Client: The target is the TnpV protein from Bacillota: MKRKTKKINNHYVVDEIINHDENGYSGEAIELLAKFENYYEDLVSRQEAIIKEMDKLKAENKTNTVKFKQLFANKLNNSANLLILKQFGIH

The starting minibinder is: DDDDEELIIIRQQLEILLQQLLRRLGRHGNDEARDELAKFVKLLRSDNPSDDVYEKVFDLFDYFFGDDFIDIFVQ

A model of the two together, with the target as the first chain:
């Protein structure tokens, strides 16, 4: 992956061409940003889904099942990914 | 049986993930919580952890990390 930004005077800038039209700004740096945003939103959505499914099993008194234990492991993995992003200021 | 094999894999996943998180928790100064949770994470290495071990790990993790889990490690 090629870096799309560089630091100049305490600010990050894109030194590649950014196009502007009636729909907004576009370019390779914009596409890359959208991919990071999509990844972050996917992690948030997965966490919400896992918690909802775990809550359902708790209400059914099924916390001692293989399914619940797997959901907990999945929650931890997803949480670790969110933690790493947050340590870089992405939240 | 097939459930026992799945549980072995799940225990290995839980131990690895929890050990990584426990190391980060120790760096943030919550040593008593870290040490208490670590005792039960080590019991996941036993040949046949009881459901009580899993429940204790889940309860301690949710108590210390809950919905604020990410905020604890970001300063």

Consultant: All structures and outcomes here are computed predictions, and none is confirmed by experiment.

Client: Assume Leu17Arg is introduced in the binder's first helix. Is binding predicted to drop?

Consultant: No, it's predicted to stay about level. Leu17 rests against the target's Leu76 and Asn77. Arginine keeps those contacts, reaches Ala80 and hydrogen-bonds to Asn77. Its long carbon stem can probably stand in for leucine, but the additions bring no clear benefit, so the starting design remains the current lead.

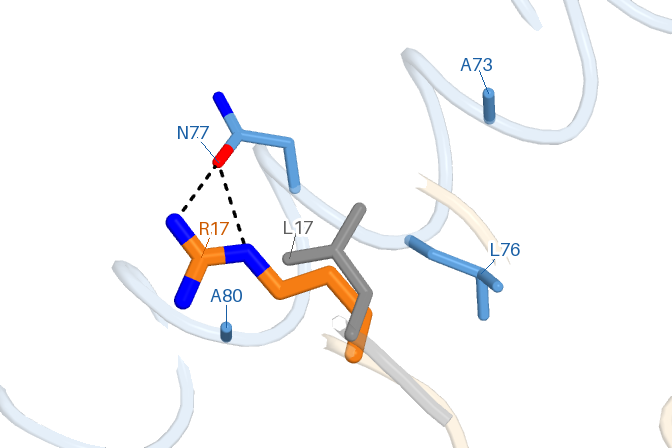
Leu17Arg near the target's Ala73, Leu76, Asn77 and Ala80, with the old side chain gray, the new one orange and target residues blue. These views use one predicted model apiece and draw its polar contacts as dashes; the text goes by what most predictions agree on, which may be fewer bonds.

Client: Is predicted binding lost with Asp3Glu in the first helix and Phe58Tyr in the third?

Consultant: No, it improves. Glu3 touches the target's Val66, as aspartate does. Tyr58 keeps an aromatic ring against the target's Phe68 and Phe72 but gives up Lys69, while the binder's Leu14 picks up Leu76. Neither swap can be credited alone, and both enter the current lead.

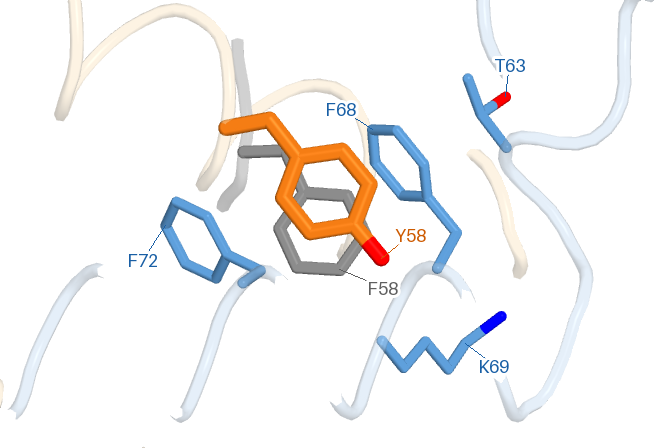
Phe58Tyr with the target's Thr63, Phe68, Lys69 and Phe72.

Client: Do Arg11Ala, Asp59Asn and Asp68Met together weaken or strengthen the predicted grip?

Consultant: They strengthen it. Position 11, in the first helix, has no lasting target contact before or after. In the third helix, Asn59 grazes the target's Lys58 and Met68 forms a backbone hydrogen bond with Lys86, where neither aspartate holds a contact. That bond needs no particular side chain, so the cause is uncertain. All three swaps are carried forward.

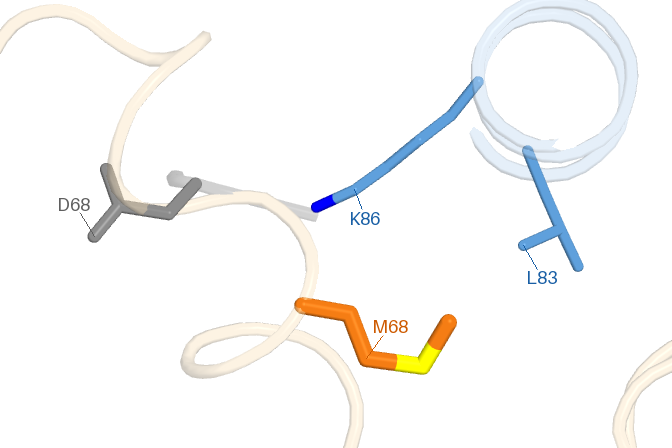
Asp68Met near the target's Leu83 and Lys86, with the old binder overlaid on the new pose.

Client: Suppose Leu7Trp goes into the first helix. Is binding predicted to drop?

Consultant: Yes, sharply, and no reliable bound arrangement emerges. Leu7 nestles against the target's Val66 and Lys69, where a bulky double ring may simply not fit. The current lead keeps leucine.

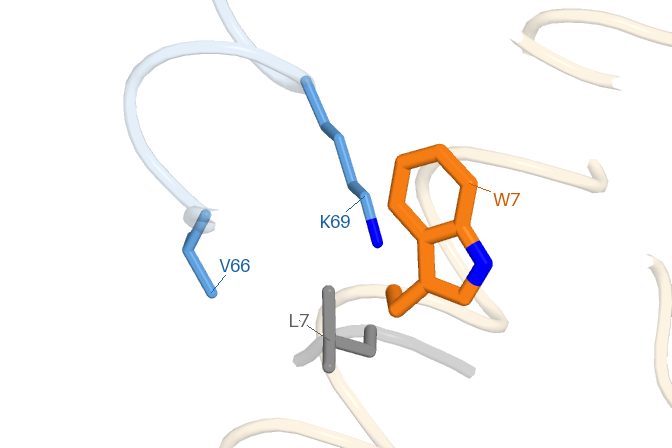
Leu7Trp beside the target's Val66 and Lys69.

Client: Is predicted binding lost with Glu3Tyr, Phe61Tyr and Asp62Gln?

Consultant: Yes, it declines steeply, and the binder cannot be placed with confidence. In the current lead, Glu3 touches the target's Val66. From the third helix, Phe61 lies against the target's Phe72, Lys75 and Leu76, and Asp62 forms a salt bridge with Lys75. A hydroxyl in that greasy patch or the lost charge could each hurt, but this trial cannot separate the swaps. None is kept.

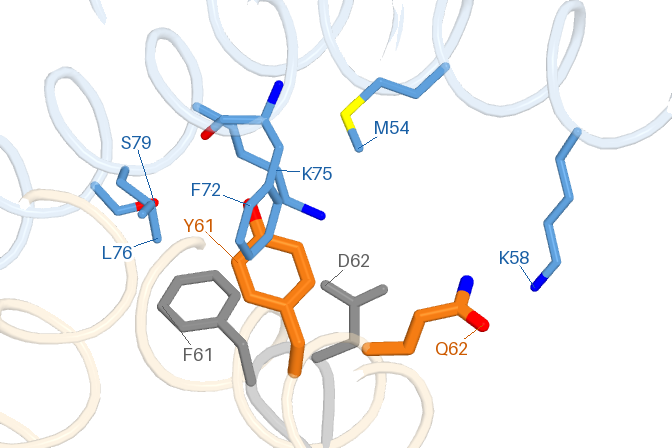
Phe61Tyr and Asp62Gln overlaid on the earlier pose, near the target's Lys58, Phe72, Lys75 and Leu76.

Client: Do Leu21Val and Phe61Ile weaken or strengthen the modelled grip?

Consultant: They weaken it greatly, leaving no dependable pose. Leu21, in the first helix, covers the target's Leu76 and Ala80, and Phe61 meets Leu76 from the third. Both replacements are smaller and branch near the backbone, so they may leave this hydrophobic surface poorly covered. The current lead stands.

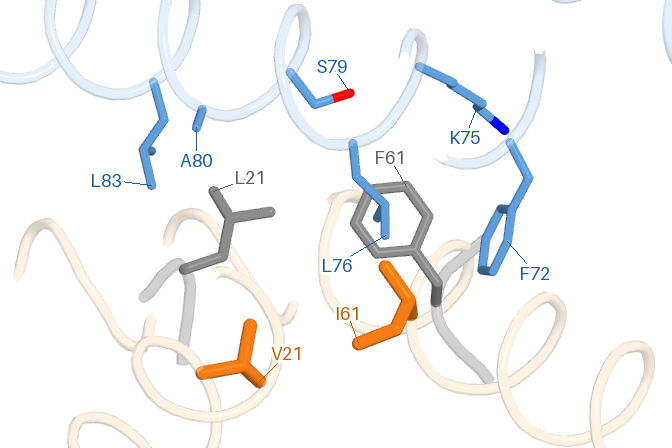
Leu21Val and Phe61Ile around the target's Phe72, Leu76, Ala80 and Leu83.

Client: Assume Glu3Tyr is introduced alone. Is binding predicted to drop?

Consultant: No, it's expected to hold about steady. Tyrosine touches the target's Val66 just as glutamate does, so this end of the helix seems tolerant. That points to the swaps at 61 and 62 as the trouble in the earlier combination. The current lead retains Glu3.

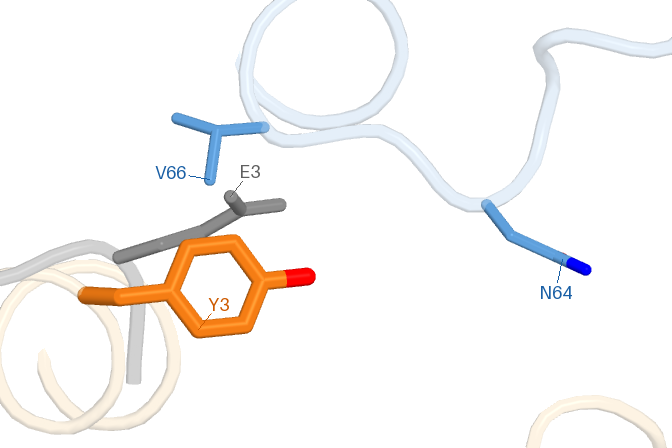
Glu3Tyr beside the target's Asn64 and Val66.

Client: Is predicted binding lost with Leu25Trp in the first helix?

Consultant: No, it gains a great deal. Leu25 reaches only the target's Leu83, whereas tryptophan spreads over Ala80, Leu83 and Ile84. The broad ring plausibly buries hydrophobic surface that leucine leaves open. The binder's Phe65 also meets Leu83, and its Asp71 meets His91. Trp25 joins the current lead.

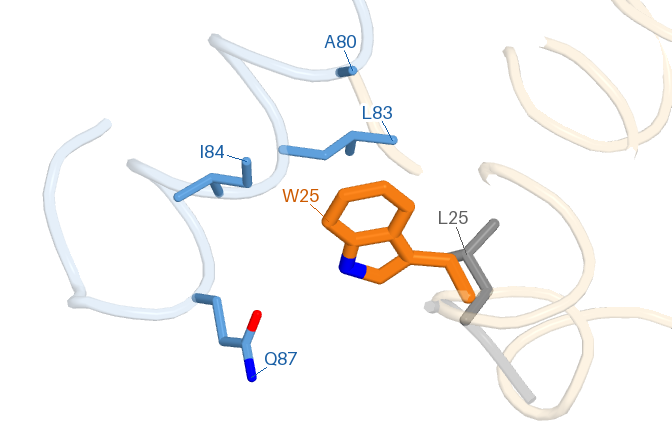
Leu25Trp with the target's Ala80, Leu83, Ile84 and Gln87.

Client: Do Tyr58Met and Phe61Ile weaken or strengthen the predicted grip?

Consultant: They weaken it severely, and the complex has no trustworthy geometry. Tyr58 and Phe61 both lean on the target's Phe72, with Tyr58 also against Phe68. Removing both rings probably dismantles an aromatic cluster, though each swap's share is unknown. Both rings stay.

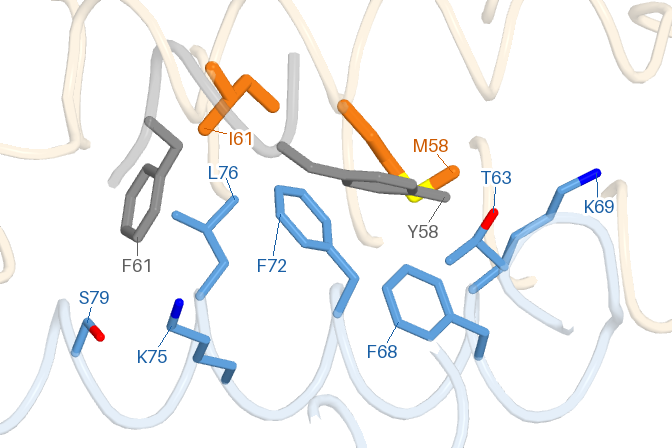
Tyr58Met and Phe61Ile near the target's Phe68, Phe72, Lys75 and Leu76.

Client: Suppose Leu21Val is made by itself. Is binding predicted to drop?

Consultant: Yes, it's predicted to fall a long way. Leucine spans the target's Leu76 and Ala80, but valine holds no lasting contact. Being one carbon shorter, it apparently cannot reach, so hydrophobic character alone seems insufficient here. Leu21 stays.

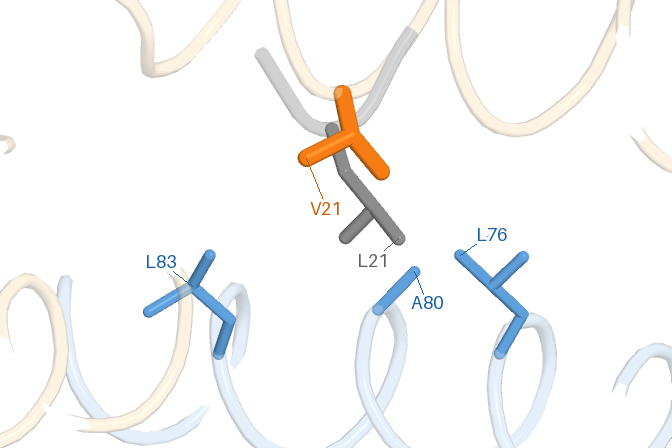
Leu21Val facing the target's Leu76, Ala80 and Leu83.

Client: Is predicted binding lost with Tyr58Met and Phe69Glu, both in the third helix?

Consultant: Yes, it declines heavily. Met58 still meets the target's Phe68 and Phe72. Glu69, however, only brushes Lys86, abandoning phenylalanine's contacts with Ser79, Leu82 and Leu83. A carboxylate is a poor match for those leucines, though methionine may contribute too. The current lead is unchanged.

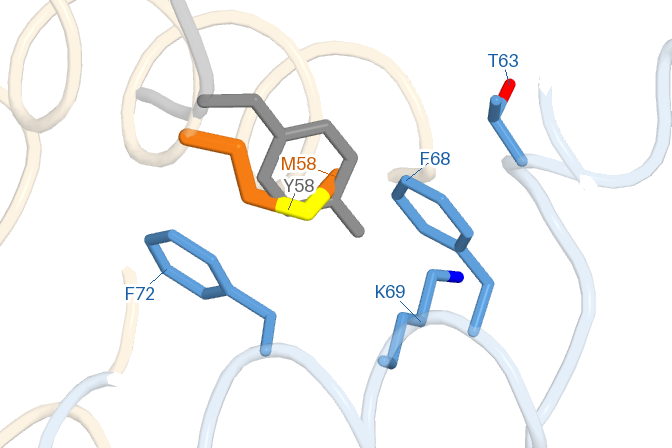
Tyr58Met with the target's Thr63, Phe68, Lys69 and Phe72.

Client: Does Tyr58Met paired with Asp71Tyr weaken or strengthen the computed grip?

Consultant: It weakens it markedly. Met58 again keeps tyrosine's partners. Asp71, late in the third helix, forms a salt bridge with the target's Lys86 and touches His91, while Tyr71 holds neither. The missing charge pair is a plausible cause, but Tyr58Met is never seen alone and cannot be cleared. Neither is adopted.

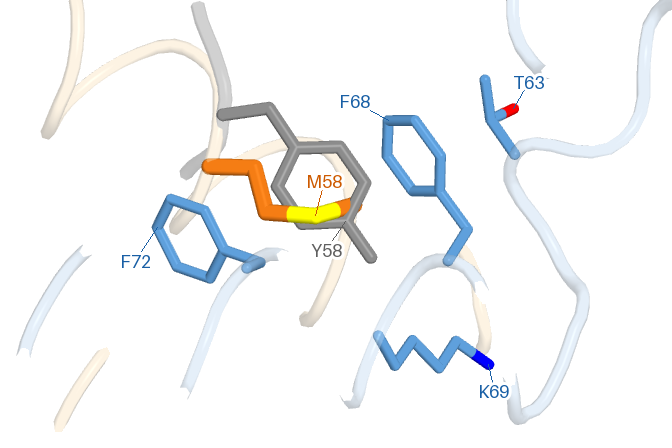
Tyr58Met amid the target's Thr63, Phe68, Lys69 and Phe72.

Client: Assume Gln20Phe in the first helix, with Phe61Ile and Ile72Val in the third. Is binding predicted to drop?

Consultant: Yes, substantially, and the binder shifts on the target. Phe20 reaches the target's Ala80 and Ile84, where glutamine has no stable contact. But Ile61 keeps only Phe72, losing Lys75 and Leu76, and Val72 lets go of Leu82. The new ring apparently cannot offset the smaller side chains, and all three swaps are dropped.

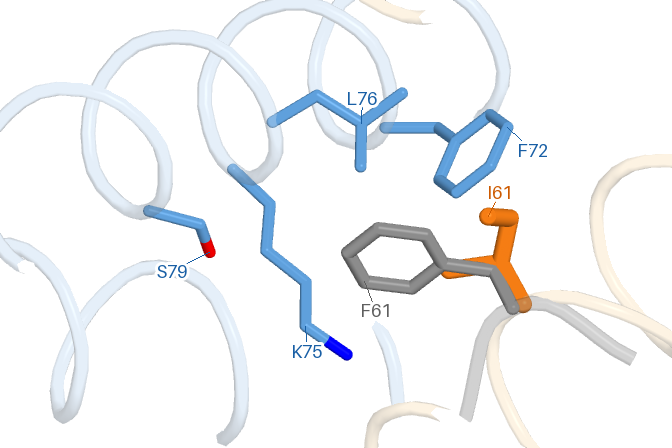
Phe61Ile with the target's Phe72, Lys75, Leu76 and Ser79.

Client: Is predicted binding lost with Phe65Leu in the third helix?

Consultant: Yes, much of it. Phe65 sits against the target's Leu83, while leucine merely skims Lys75 and Ser79. The binder's Trp25 also loses Ala80, its Phe61 loses Lys75 and its Phe69 loses Ser79, suggesting that the ring helps seat its neighbours. Phe65 stays.

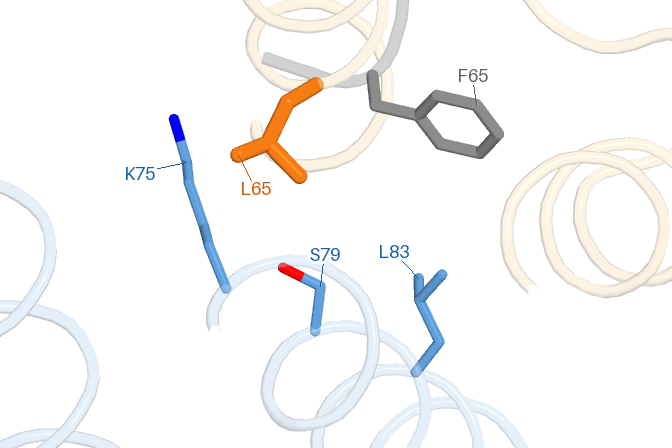
Phe65Leu near the target's Lys75, Ser79 and Leu83.

Client: Do Asp31Lys, Leu43Ile and Asp62Glu weaken or strengthen the predicted grip?

Consultant: They weaken it greatly. Positions 31 and 43, in the second helix, stay clear of the target either way. Glu62 keeps the charge but loses the salt bridge to the target's Lys75, only grazing Lys58 and Phe72. Length may matter for that bridge, although the other swaps could disturb the binder's fold. None is carried forward.

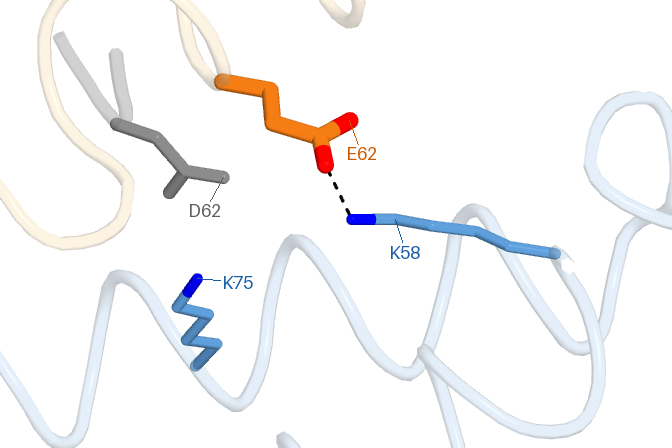
Asp62Glu with the target's Lys58 and Lys75.

Client: Suppose Arg24His goes into the first helix. Is binding predicted to drop?

Consultant: Yes, steeply. Arg24 lies along the target's Ile84 and hydrogen-bonds to Gln87. Histidine does neither and touches Leu83 instead, while the binder's Trp25 loses Ala80. Arginine's long stem and polar tip seem to do jobs the shorter ring cannot, so it stays.

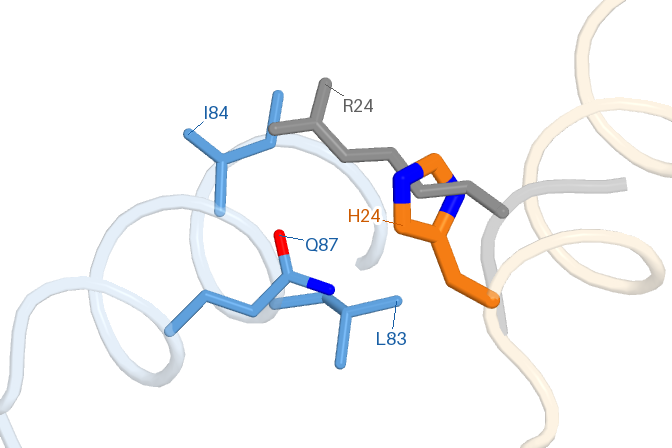
Arg24His near the target's Leu83, Ile84 and Gln87.

Client: Is predicted binding lost with Phe65Leu and Phe69Glu together?

Consultant: Yes, the decline is large. This time Leu65 keeps the contact with the target's Leu83, and Glu69 forms a salt bridge with Lys86 but gives up Ser79, Leu82 and Leu83. The new charge pair does not appear to repay the loss of two rings. The current lead keeps both phenylalanines.

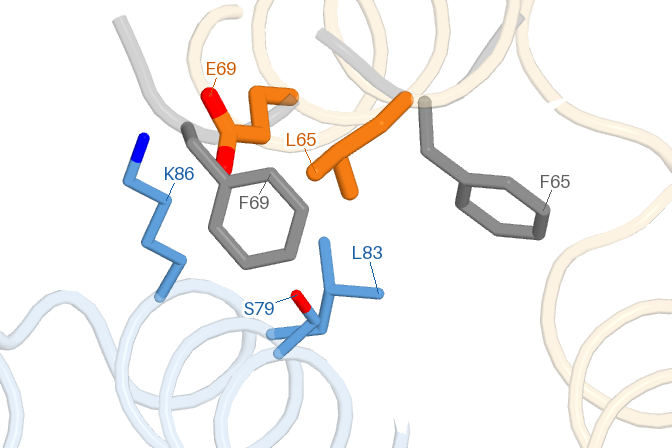
Phe65Leu and Phe69Glu near the target's Ser79, Leu83 and Lys86, with the old binder overlaid on the new pose.

Client: Do Leu17Met and Phe73Trp weaken or strengthen the modelled grip?

Consultant: They weaken it severely. Met17 preserves leucine's contacts with the target's Ala73, Leu76 and Asn77. Phe73, near the end of the third helix, rests on the target's Val44, Gln47 and Glu48, but tryptophan finds no lasting partner. Since position 17 tolerates arginine, the larger ring at 73 is the likelier cause, though it is not isolated. Neither swap is kept.

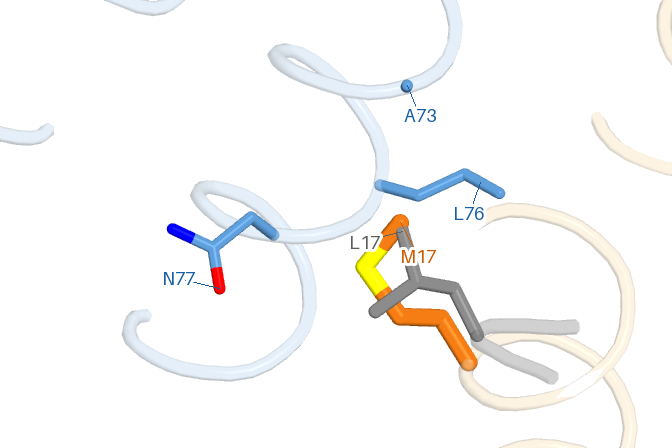
Leu17Met against the target's Ala73, Leu76 and Asn77.

Client: Which design comes out best overall?

Consultant: The one carrying Asp3Glu, Arg11Ala, Leu25Trp, Phe58Tyr, Asp59Asn and Asp68Met. It is predicted to bind far better than the start, with a confidently modelled interface.

Its sequence is: DDEDEELIIIAQQLEILLQQLLRRWGRHGNDEARDELAKFVKLLRSDNPSDDVYEKVYNLFDYFFGDMFIDIFVQ

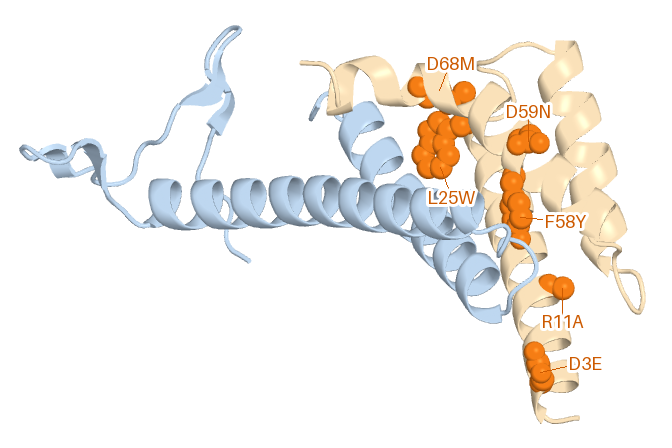
The final complex, with the target pale blue, the binder pale orange and side chains that differ from the start as orange spheres.

Client: What does this target want from a binder?

Consultant: The predictions favor close hydrophobic coverage of the target's helical face from Val66 to Gln87, supplied by the binder's first and third helices. On the first, they favor leucine at 7 and 21, a broad tryptophan at 25 over the target's Ala80, Leu83 and Ile84, and arginine at 24 reaching Gln87. Positions 3 and 17 appear more forgiving.

On the third helix, they favor rings at 58 and 61 around the target's Phe72, phenylalanine at 65 and 69 by Leu83, and phenylalanine at 73 by Val44. Aspartates at 62 and 71 pair with the target's Lys75 and Lys86. Of these, only position 65 has single-swap evidence.

The predictions argue against shortening side chains at 21, 24 or 65 and, less firmly, against trading rings for aliphatic or charged groups or disturbing the salt bridges. Extra bulk is favored only where there seems to be open surface to cover: tryptophan helps at 25, hurts at 7 and is suspect at 73.